The target is the Ras-specific guanine nucleotide-releasing factor RalGPS1-like from Boreoeutheria, or one domain of it: MEGPLRRKTLLKEGRKPALASWSRYWVILSGSTLLYYGAKSLRGTDRKHYKSTPGKKVSIVGWMVQLPDDPEHPDIFQLNNPEKGNVYKFQTGSRFHAILWHKHLDDACKSNRPQ

The starting antibody Fv, with heavy (H:) and light (L:) chains each numbered sequentially, is: VH: EVQLQESGPSLVKPSQTLSLTCSVTGDSVSSDVWSWIRKFPGNKLEYMGYIYISGSSDYHPSLKSRISITRDTSKNQHYLQLSSVTTEDTATYYCANLTLQYWGEGTLVTVSA VL: DIVLTQSPATLSVTPGDSVSLSCRASQSVYNYLHWYQQKSHESPRLLIKYTSTLESGIPSRFSGSGSGTDFTLSINSVETEDFGMYFCQQTGQDPLTFGGGTKLEIK

This is the structural model for those sequences.
Amino acid sequence: MEGPLRRKTLLKEGRKPALASWSRYWVILSGSTLLYYGAKSLRGTDRKHYKSTPGKKVSIVGWMVQLPDDPEHPDIFQLNNPEKGNVYKFQTGSRFHAILWHKHLDDACKSNRPQ
Amino acid sequence: EVQLQESGPSLVKPSQTLSLTCSVTGDSVSSDVWSWIRKFPGNKLEYMGYIYISGSSDYHPSLKSRISITRDTSKNQHYLQLSSVTTEDTATYYCANLTLQYWGEGTLVTVSA
Amino acid sequence: DIVLTQSPATLSVTPGDSVSLSCRASQSVYNYLHWYQQKSHESPRLLIKYTSTLESGIPSRFSGSGSGTDFTLSINSVETEDFGMYFCQQTGQDPLTFGGGTKLEIK
Repeated sequence: MEGPLRRKTLLKEGRKPALASWSRYWVILSGSTLLYYGAKSLRGTDRKHYKSTPGKKVSIVGWMVQLPDDPEHPDIFQLNNPEKGNVYKFQTGSRFHAILWHKHLDDACKSNRPQ
Repeated sequence: EVQLQESGPSLVKPSQTLSLTCSVTGDSVSSDVWSWIRKFPGNKLEYMGYIYISGSSDYHPSLKSRISITRDTSKNQHYLQLSSVTTEDTATYYCANLTLQYWGEGTLVTVSA
Repeated sequence: DIVLTQSPATLSVTPGDSVSLSCRASQSVYNYLHWYQQKSHESPRLLIKYTSTLESGIPSRFSGSGSGTDFTLSINSVETEDFGMYFCQQTGQDPLTFGGGTKLEIK
């Protein structure tokens, strides 16, 4: 699963950050690992508008993903690291893609969990 | 291999509720997102809605007042209900996964007095 | 709602011909445009996803191009099994919508 996403940090270690803004990434979900490729330009959604090497690599095993029922922002999902109290909001561009990302991320968050 | 099969009545009277079943084999109904699509006479396709992993559903706005998509995980099935049907609901109904990669065989439903 | 307009409505060709089918969106759908084939007595089959990505198991004679509002499905050297309906579908904006289809038929 991969594609362009915008990310905003809502909570960092349980606390609201002083400045929260949207950052653009090309994101690849490989197994249970998220790879973030930073944007090279202000616009553009093709892979070429993003860096060729990942700036961030994160395991999401044990994280939680939520699909909020927000009619004003139907294209978002939230990803939560409960151990550290980090909460991220992602903007996908459509309700369809929010659901598709939620499906894949939910599987990835649970991939190594005990039954 | 994921396989999908629609079932239900082929004839429904106006004002009744159209009820269809999609039987899923090769995957769990609770581990994926499932959708309903219909094809009208004249080859017009309409995406109706879907049910996602949590069991919640989203619907095409034009159908929202009379559509319900639900599931039964013990039977590995999901269901379409469309209330207050008219002859304009006559169509072939398909179930599919979210990305429309896997489709059922389709079932023709005729709404007629 | 995004309207997808497919043209031509019907395309009559001889096997071996190369053809192009058009899909136009009323607003930009970026690259979130997908192509389906439906043969007589069959269910729709996904051919191309995200404008140009060929679905697994689909012959390489099929290809897709375009962006934004203008998209093309190309079939290089049409084979007899290719006759049927072709639909475009967008996932760039809710609600999801399909084009009206192009019928590819034998001349």

All structures and binding outcomes here are computed, and none has been checked by experiment.

Which way does predicted binding move with H:Asp32 to Asn and H:Tyr52 to Phe? Sharply downward, with no reliable pose. In the template, the best design so far, H:Asp32 forms a salt bridge with the target's Lys103, and H:Tyr52 rests against its Leu67 and Ile99. The candidate removes both a charge and a hydroxyl, and either loss could matter.

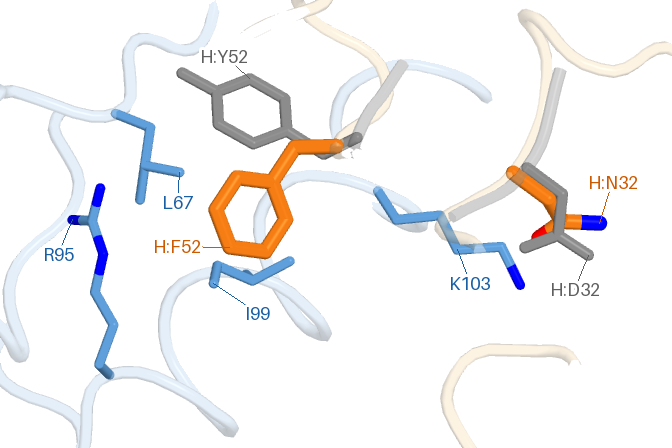
H:Asp32 to Asn and H:Tyr52 to Phe overlaid on the template's pose near Leu67, Arg95, Ile99 and Lys103, with old side chains gray, new ones orange and target residues blue. Only one of the repeated predictions is pictured each time, with dashes for its possible hydrogen bonds; the text goes by what most predictions agree on, which may be fewer bonds.

Does a candidate with H:Asp58 to Glu and H:Leu98 to Arg outperform the template? No, it is predicted to do far worse, and its placement is uncertain. H:Asp58 pairs with the target's Arg95, while H:Leu98 in CDR-H3 meets Phe96 and Leu100 on the target's helix. Glu keeps the negative charge, so the likelier problem is Arg bringing a charge to a hydrophobic patch.

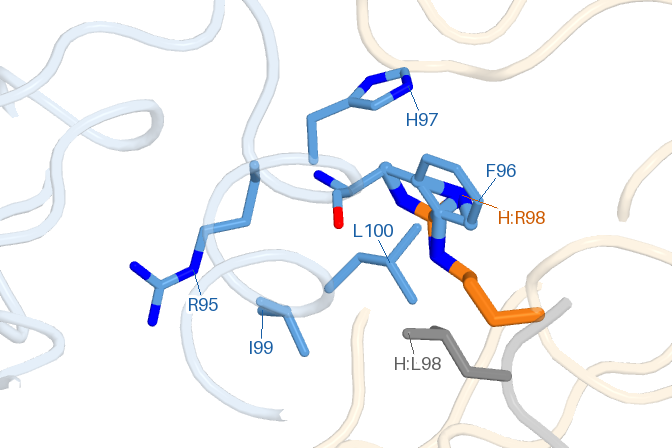
H:Leu98 to Arg beside the target's Phe96, Ile99 and Leu100.

Would a candidate carrying L:Thr91 to Asn and L:Asp94 to Arg be worth ordering? No, expected binding drops steeply, and no dependable pose emerges. In CDR-L3, L:Thr91 touches the target's Phe96 and makes a backbone hydrogen bond to Ser94, while L:Asp94 bonds to the backbone of Arg95. Asn loses a methyl group, and the new Arg may repel Arg95.

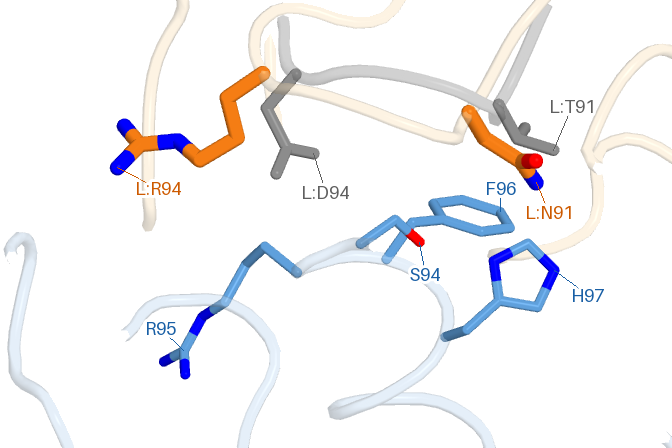
L:Thr91 to Asn and L:Asp94 to Arg near the target's Ser94, Arg95 and Phe96.

What is the outcome of H:Leu98 to Phe with L:Gly92 to Ala? Predicted binding improves, and this becomes the template. H:Phe98 keeps contact with the target's Phe96 and trades Leu100 for Ile99, plausibly because a broad ring suits this hydrophobic surface. L:Ala92 only grazes the target's Gly93 and Ser94, as Gly did, and L:Asp94 loses its bond to Arg95. The two changes' contributions cannot be separated.

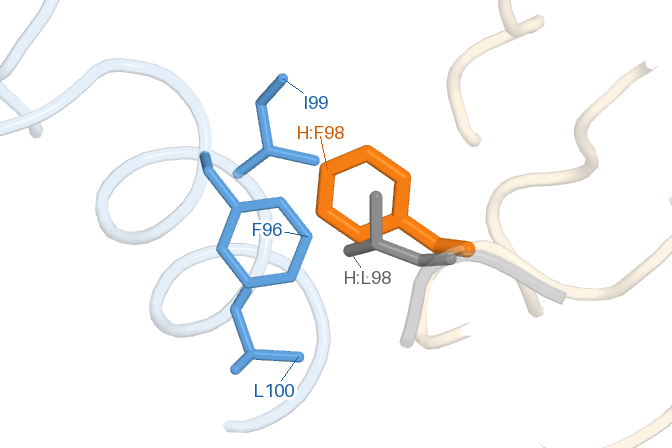
H:Leu98 to Phe beside the target's Phe96, Ile99 and Leu100.

Is binding impaired by L:Thr91 to Met and L:Leu96 to Arg? Yes, severely in the prediction, which finds no convincing pose. Both original residues lie against the target's Phe96. Met may need more room than is available, and Arg replaces a hydrophobic partner with a charged one.

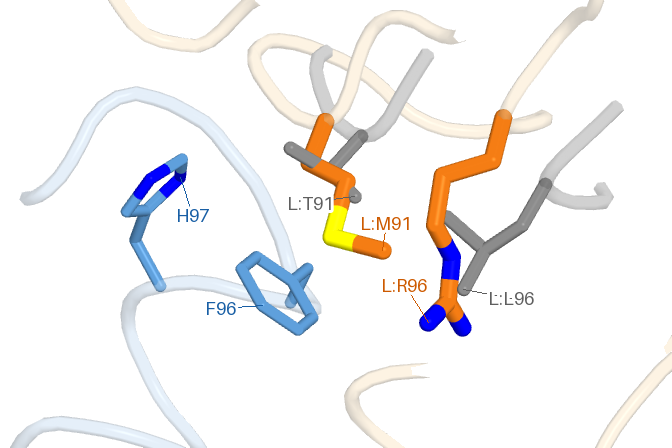
L:Thr91 to Met and L:Leu96 to Arg near the target's Phe96 and His97.

In which direction do H:Val33 to Trp and L:Thr91 to Trp shift binding? Predicted binding deteriorates greatly, leaving the pose unresolved. The compact H:Val33 and L:Thr91 touch the target's Ile99 and Phe96, respectively. Large indole rings may crowd the helix out of place.

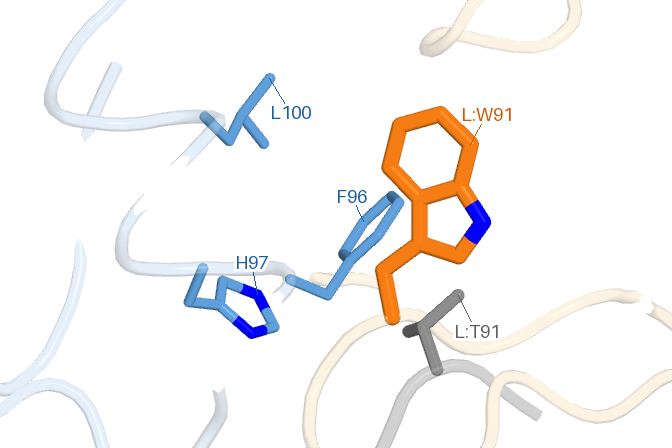
L:Thr91 to Trp near the target's Phe96, His97 and Leu100.

Can H:Tyr52 to Val with L:Thr91 to Trp beat the template? No, it falls far short in the prediction and has no trustworthy pose. H:Tyr52 now hydrogen-bonds to the target's Arg95 and covers Ile99; Val has neither its hydroxyl nor its reach. Trp again replaces a small neighbour of Phe96, so crowding remains a suspect.

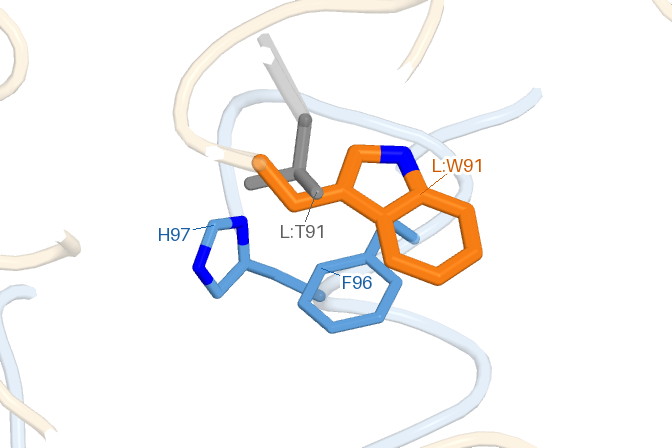
L:Thr91 to Trp beside the target's Phe96 and His97.

For someone choosing what to order, is H:Val33 to Ile with L:Thr51 to Ile better or worse? Better, by predicted binding, and both changes carry forward. H:Ile33 lies against the target's Lys103, whereas Val met Ile99; L:Ile51, like Thr, makes no lasting contact. H:Ser31 gains a backbone hydrogen bond to Lys103, L:Tyr32 bonds to the backbone of the target's Thr92, and H:Thr99 reaches Phe96. Meanwhile H:Asp32 loosens from Lys103 and H:Tyr52 loses its bond to Arg95. The gain may reflect this broader resettling.

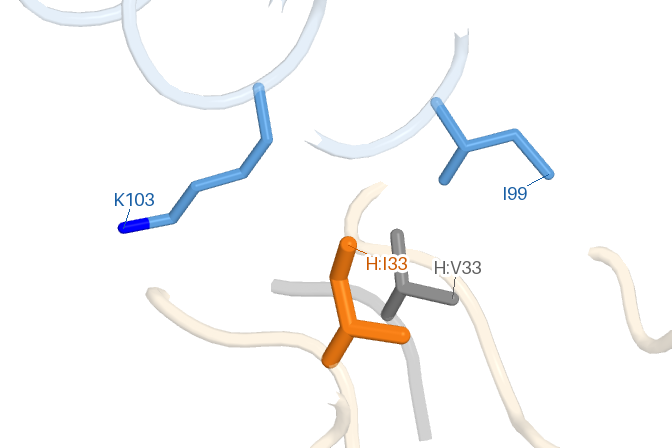
H:Val33 to Ile near the target's Ile99 and Lys103.

How does binding fare with L:Tyr32 to Glu and L:Leu96 to Asn? It is predicted to be badly impaired, with no credible pose. Besides bonding to Thr92, L:Tyr32 spreads across the target's Gly93, Ser94 and His97, while L:Leu96 meets Phe96. Glu and Asn probably cannot replace these aromatic and hydrophobic surfaces.

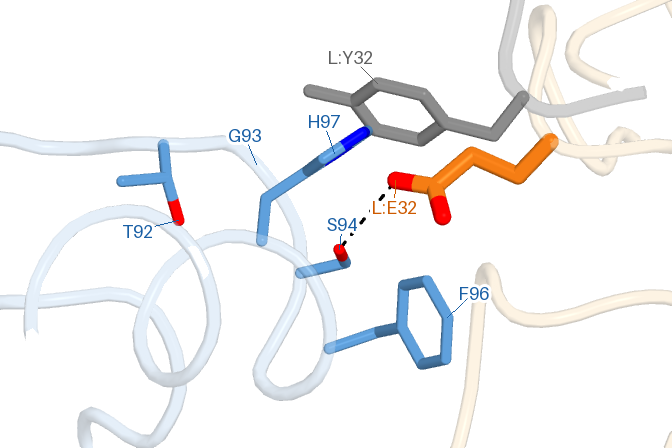
L:Tyr32 to Glu near the target's Thr92, Gly93, Ser94 and His97.

Do H:Tyr50 to Met and L:Tyr50 to Phe harm binding? Yes, the predicted loss is large and the pose is in doubt. H:Tyr50 rests on the target's Ile99, and L:Tyr50 both touches and hydrogen-bonds to His97. Met gives up a rigid ring and Phe a hydroxyl; which costs more is unclear.

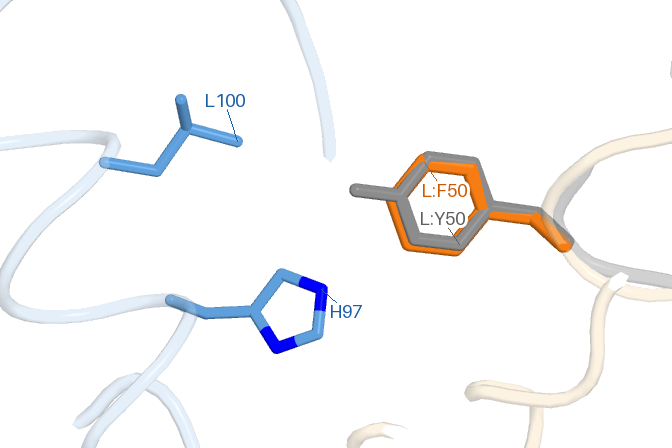
L:Tyr50 to Phe overlaid on the template's pose near the target's His97 and Leu100.

Does binding rise or fall with H:Asp32 to Glu and L:Ala92 to Ser? Neither, as predicted binding stays about level, and the template stands. The longer Glu forms a salt bridge with the target's Lys103, which Asp now only brushes. Ser, like Ala, scarcely meets Gly93 and Ser94. The bridge brings no evident net benefit, perhaps because water competes for the charges.

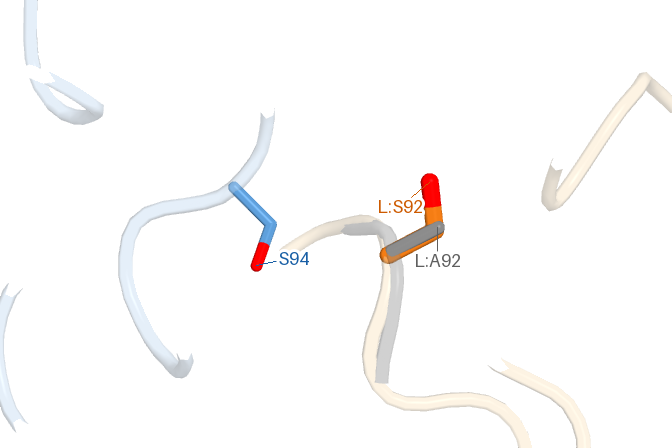
L:Ala92 to Ser beside the target's Ser94.

Does L:Tyr32 to Ser with L:Ala92 to Tyr surpass the template? No, it is predicted to underperform by a wide margin. L:Ser32 retains only a faint touch on the target's His97, losing the bond to Thr92 and the contact with Gly93 and Ser94. L:Tyr92 stays as peripheral as Ala, so its ring apparently cannot stand in for the missing one.

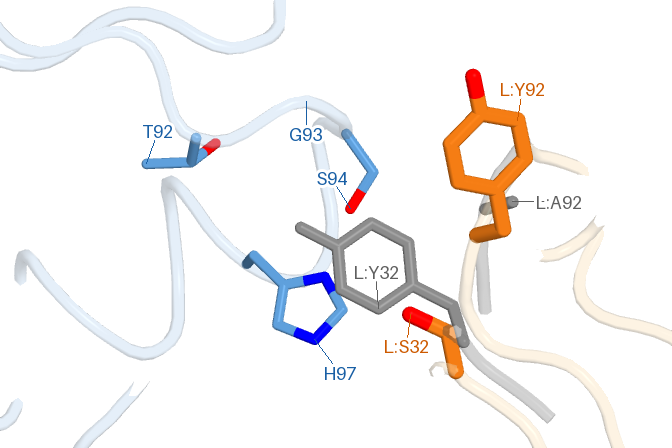
L:Tyr32 to Ser and L:Ala92 to Tyr near the target's Thr92, Gly93, Ser94 and His97.

Should a candidate with H:Asp32 to Asn and L:Asn31 to Ile be ordered over the template? Yes, expected binding improves, and it becomes the new template. H:Asn32 turns a marginal contact into a hydrogen bond with the target's Lys103. In CDR-L1, L:Ile31 settles against the target's Pro4 and Thr45, where Asn only skimmed Thr45. L:Tyr30 also reaches Thr45, L:Tyr32 closes on Thr92 and L:Thr91 meets His97, though L:Tyr50 loses its bond to His97. The earlier setback involving H:Asn32 may therefore have come from its partner change or the different template.

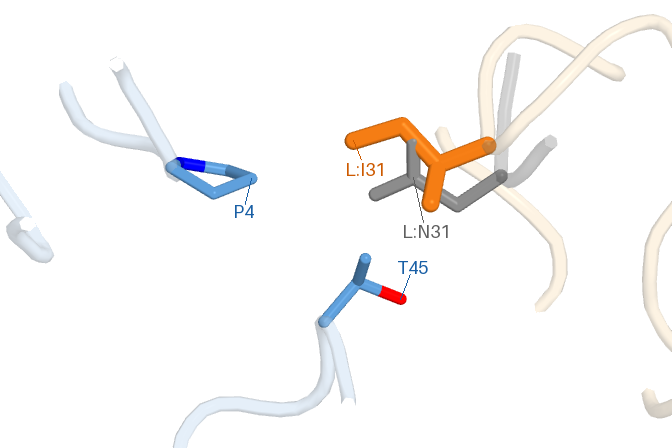
L:Asn31 to Ile beside the target's Pro4 and Thr45.

What becomes of binding with L:Ile31 to Asn and L:Ala92 to Gly? It is predicted to weaken, so the template stays. L:Asn31 loses the target's Pro4 and hardly reaches Thr45, while L:Gly92 remains marginal. The contacts just gained by L:Tyr30, L:Tyr32 and L:Thr91 vanish, and L:Tyr50 regains its bond to His97. This mirror image suggests that hydrophobic L:Ile31 helps seat the light chain, although Gly may contribute to the loss.

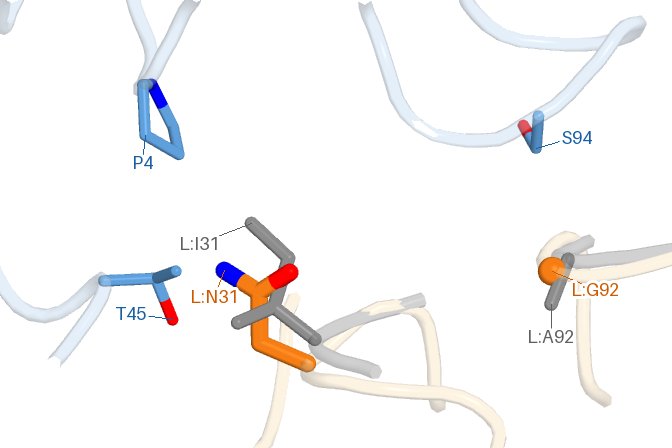
L:Ile31 to Asn and L:Ala92 to Gly near the target's Pro4, Thr45 and Ser94.

Is binding hurt by L:Tyr30 to Gly and L:Thr91 to Asn? Yes, heavily, according to the prediction. L:Gly30 nearly loses the target's Thr45. L:Asn91 keeps Phe96 and makes a backbone hydrogen bond to His97, but gives up the bond to Ser94 and the close fit against His97. L:Tyr32 leaves Thr92 and H:Thr99 leaves Phe96. New contacts from L:Ile31 to the target's Trp26 and Asp46, and a restored bond from L:Asp94 to Arg95, apparently do not compensate.

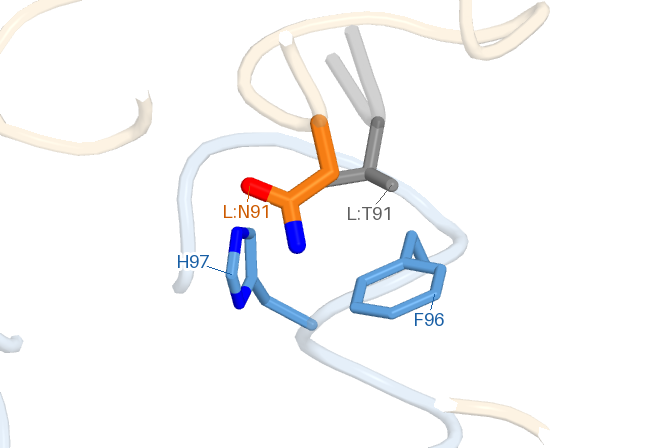
L:Thr91 to Asn beside the target's Phe96 and His97.

The best design overall carries H:Asn32, H:Ile33, H:Phe98, L:Ile31, L:Ile51 and L:Ala92, and is predicted to bind far better than the start, with a confidently modelled interface: VH: EVQLQESGPSLVKPSQTLSLTCSVTGDSVSSNIWSWIRKFPGNKLEYMGYIYISGSSDYHPSLKSRISITRDTSKNQHYLQLSSVTTEDTATYYCANFTLQYWGEGTLVTVSA VL: DIVLTQSPATLSVTPGDSVSLSCRASQSVYIYLHWYQQKSHESPRLLIKYISTLESGIPSRFSGSGSGTDFTLSINSVETEDFGMYFCQQTAQDPLTFGGGTKLEIK

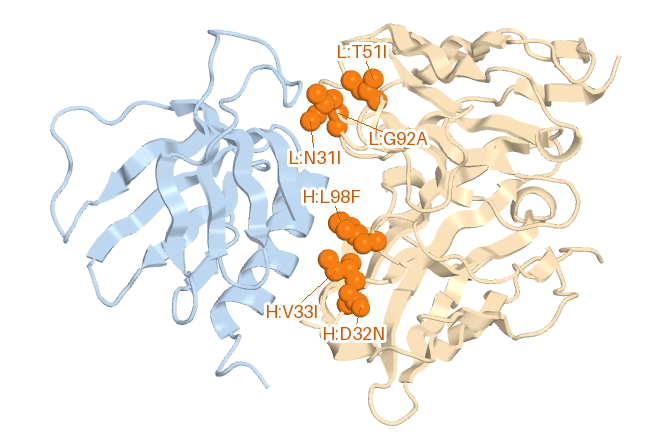
The final complex, with the target pale blue, the binder pale orange and side chains that differ from the start as orange spheres.

The predictions favor hydrophobic cover for the target's helix at Phe96, Ile99 and Leu100, supplied by H:Phe98, H:Tyr50, H:Tyr52, H:Thr99 and L:Leu96, with H:Tyr52 also bonding to His102. The target's Lys103 suits neutral hydrogen bonds from H:Ser31 and H:Asn32, with H:Ile33 and H:Ile53 alongside; a salt bridge appears dispensable. His97 and the loop from Thr92 to Ser94 favor the ring of L:Tyr32 and the compact L:Thr91, with L:Tyr50 also against His97. Pro4 and Thr45 suit hydrophobic L:Ile31, flanked by L:Tyr30.

Because changes come in pairs, individual blame remains uncertain. Even so, the predictions argue against replacing L:Thr91, removing the contacting tyrosine rings, or placing Arg beside the target's Phe96 or Arg95.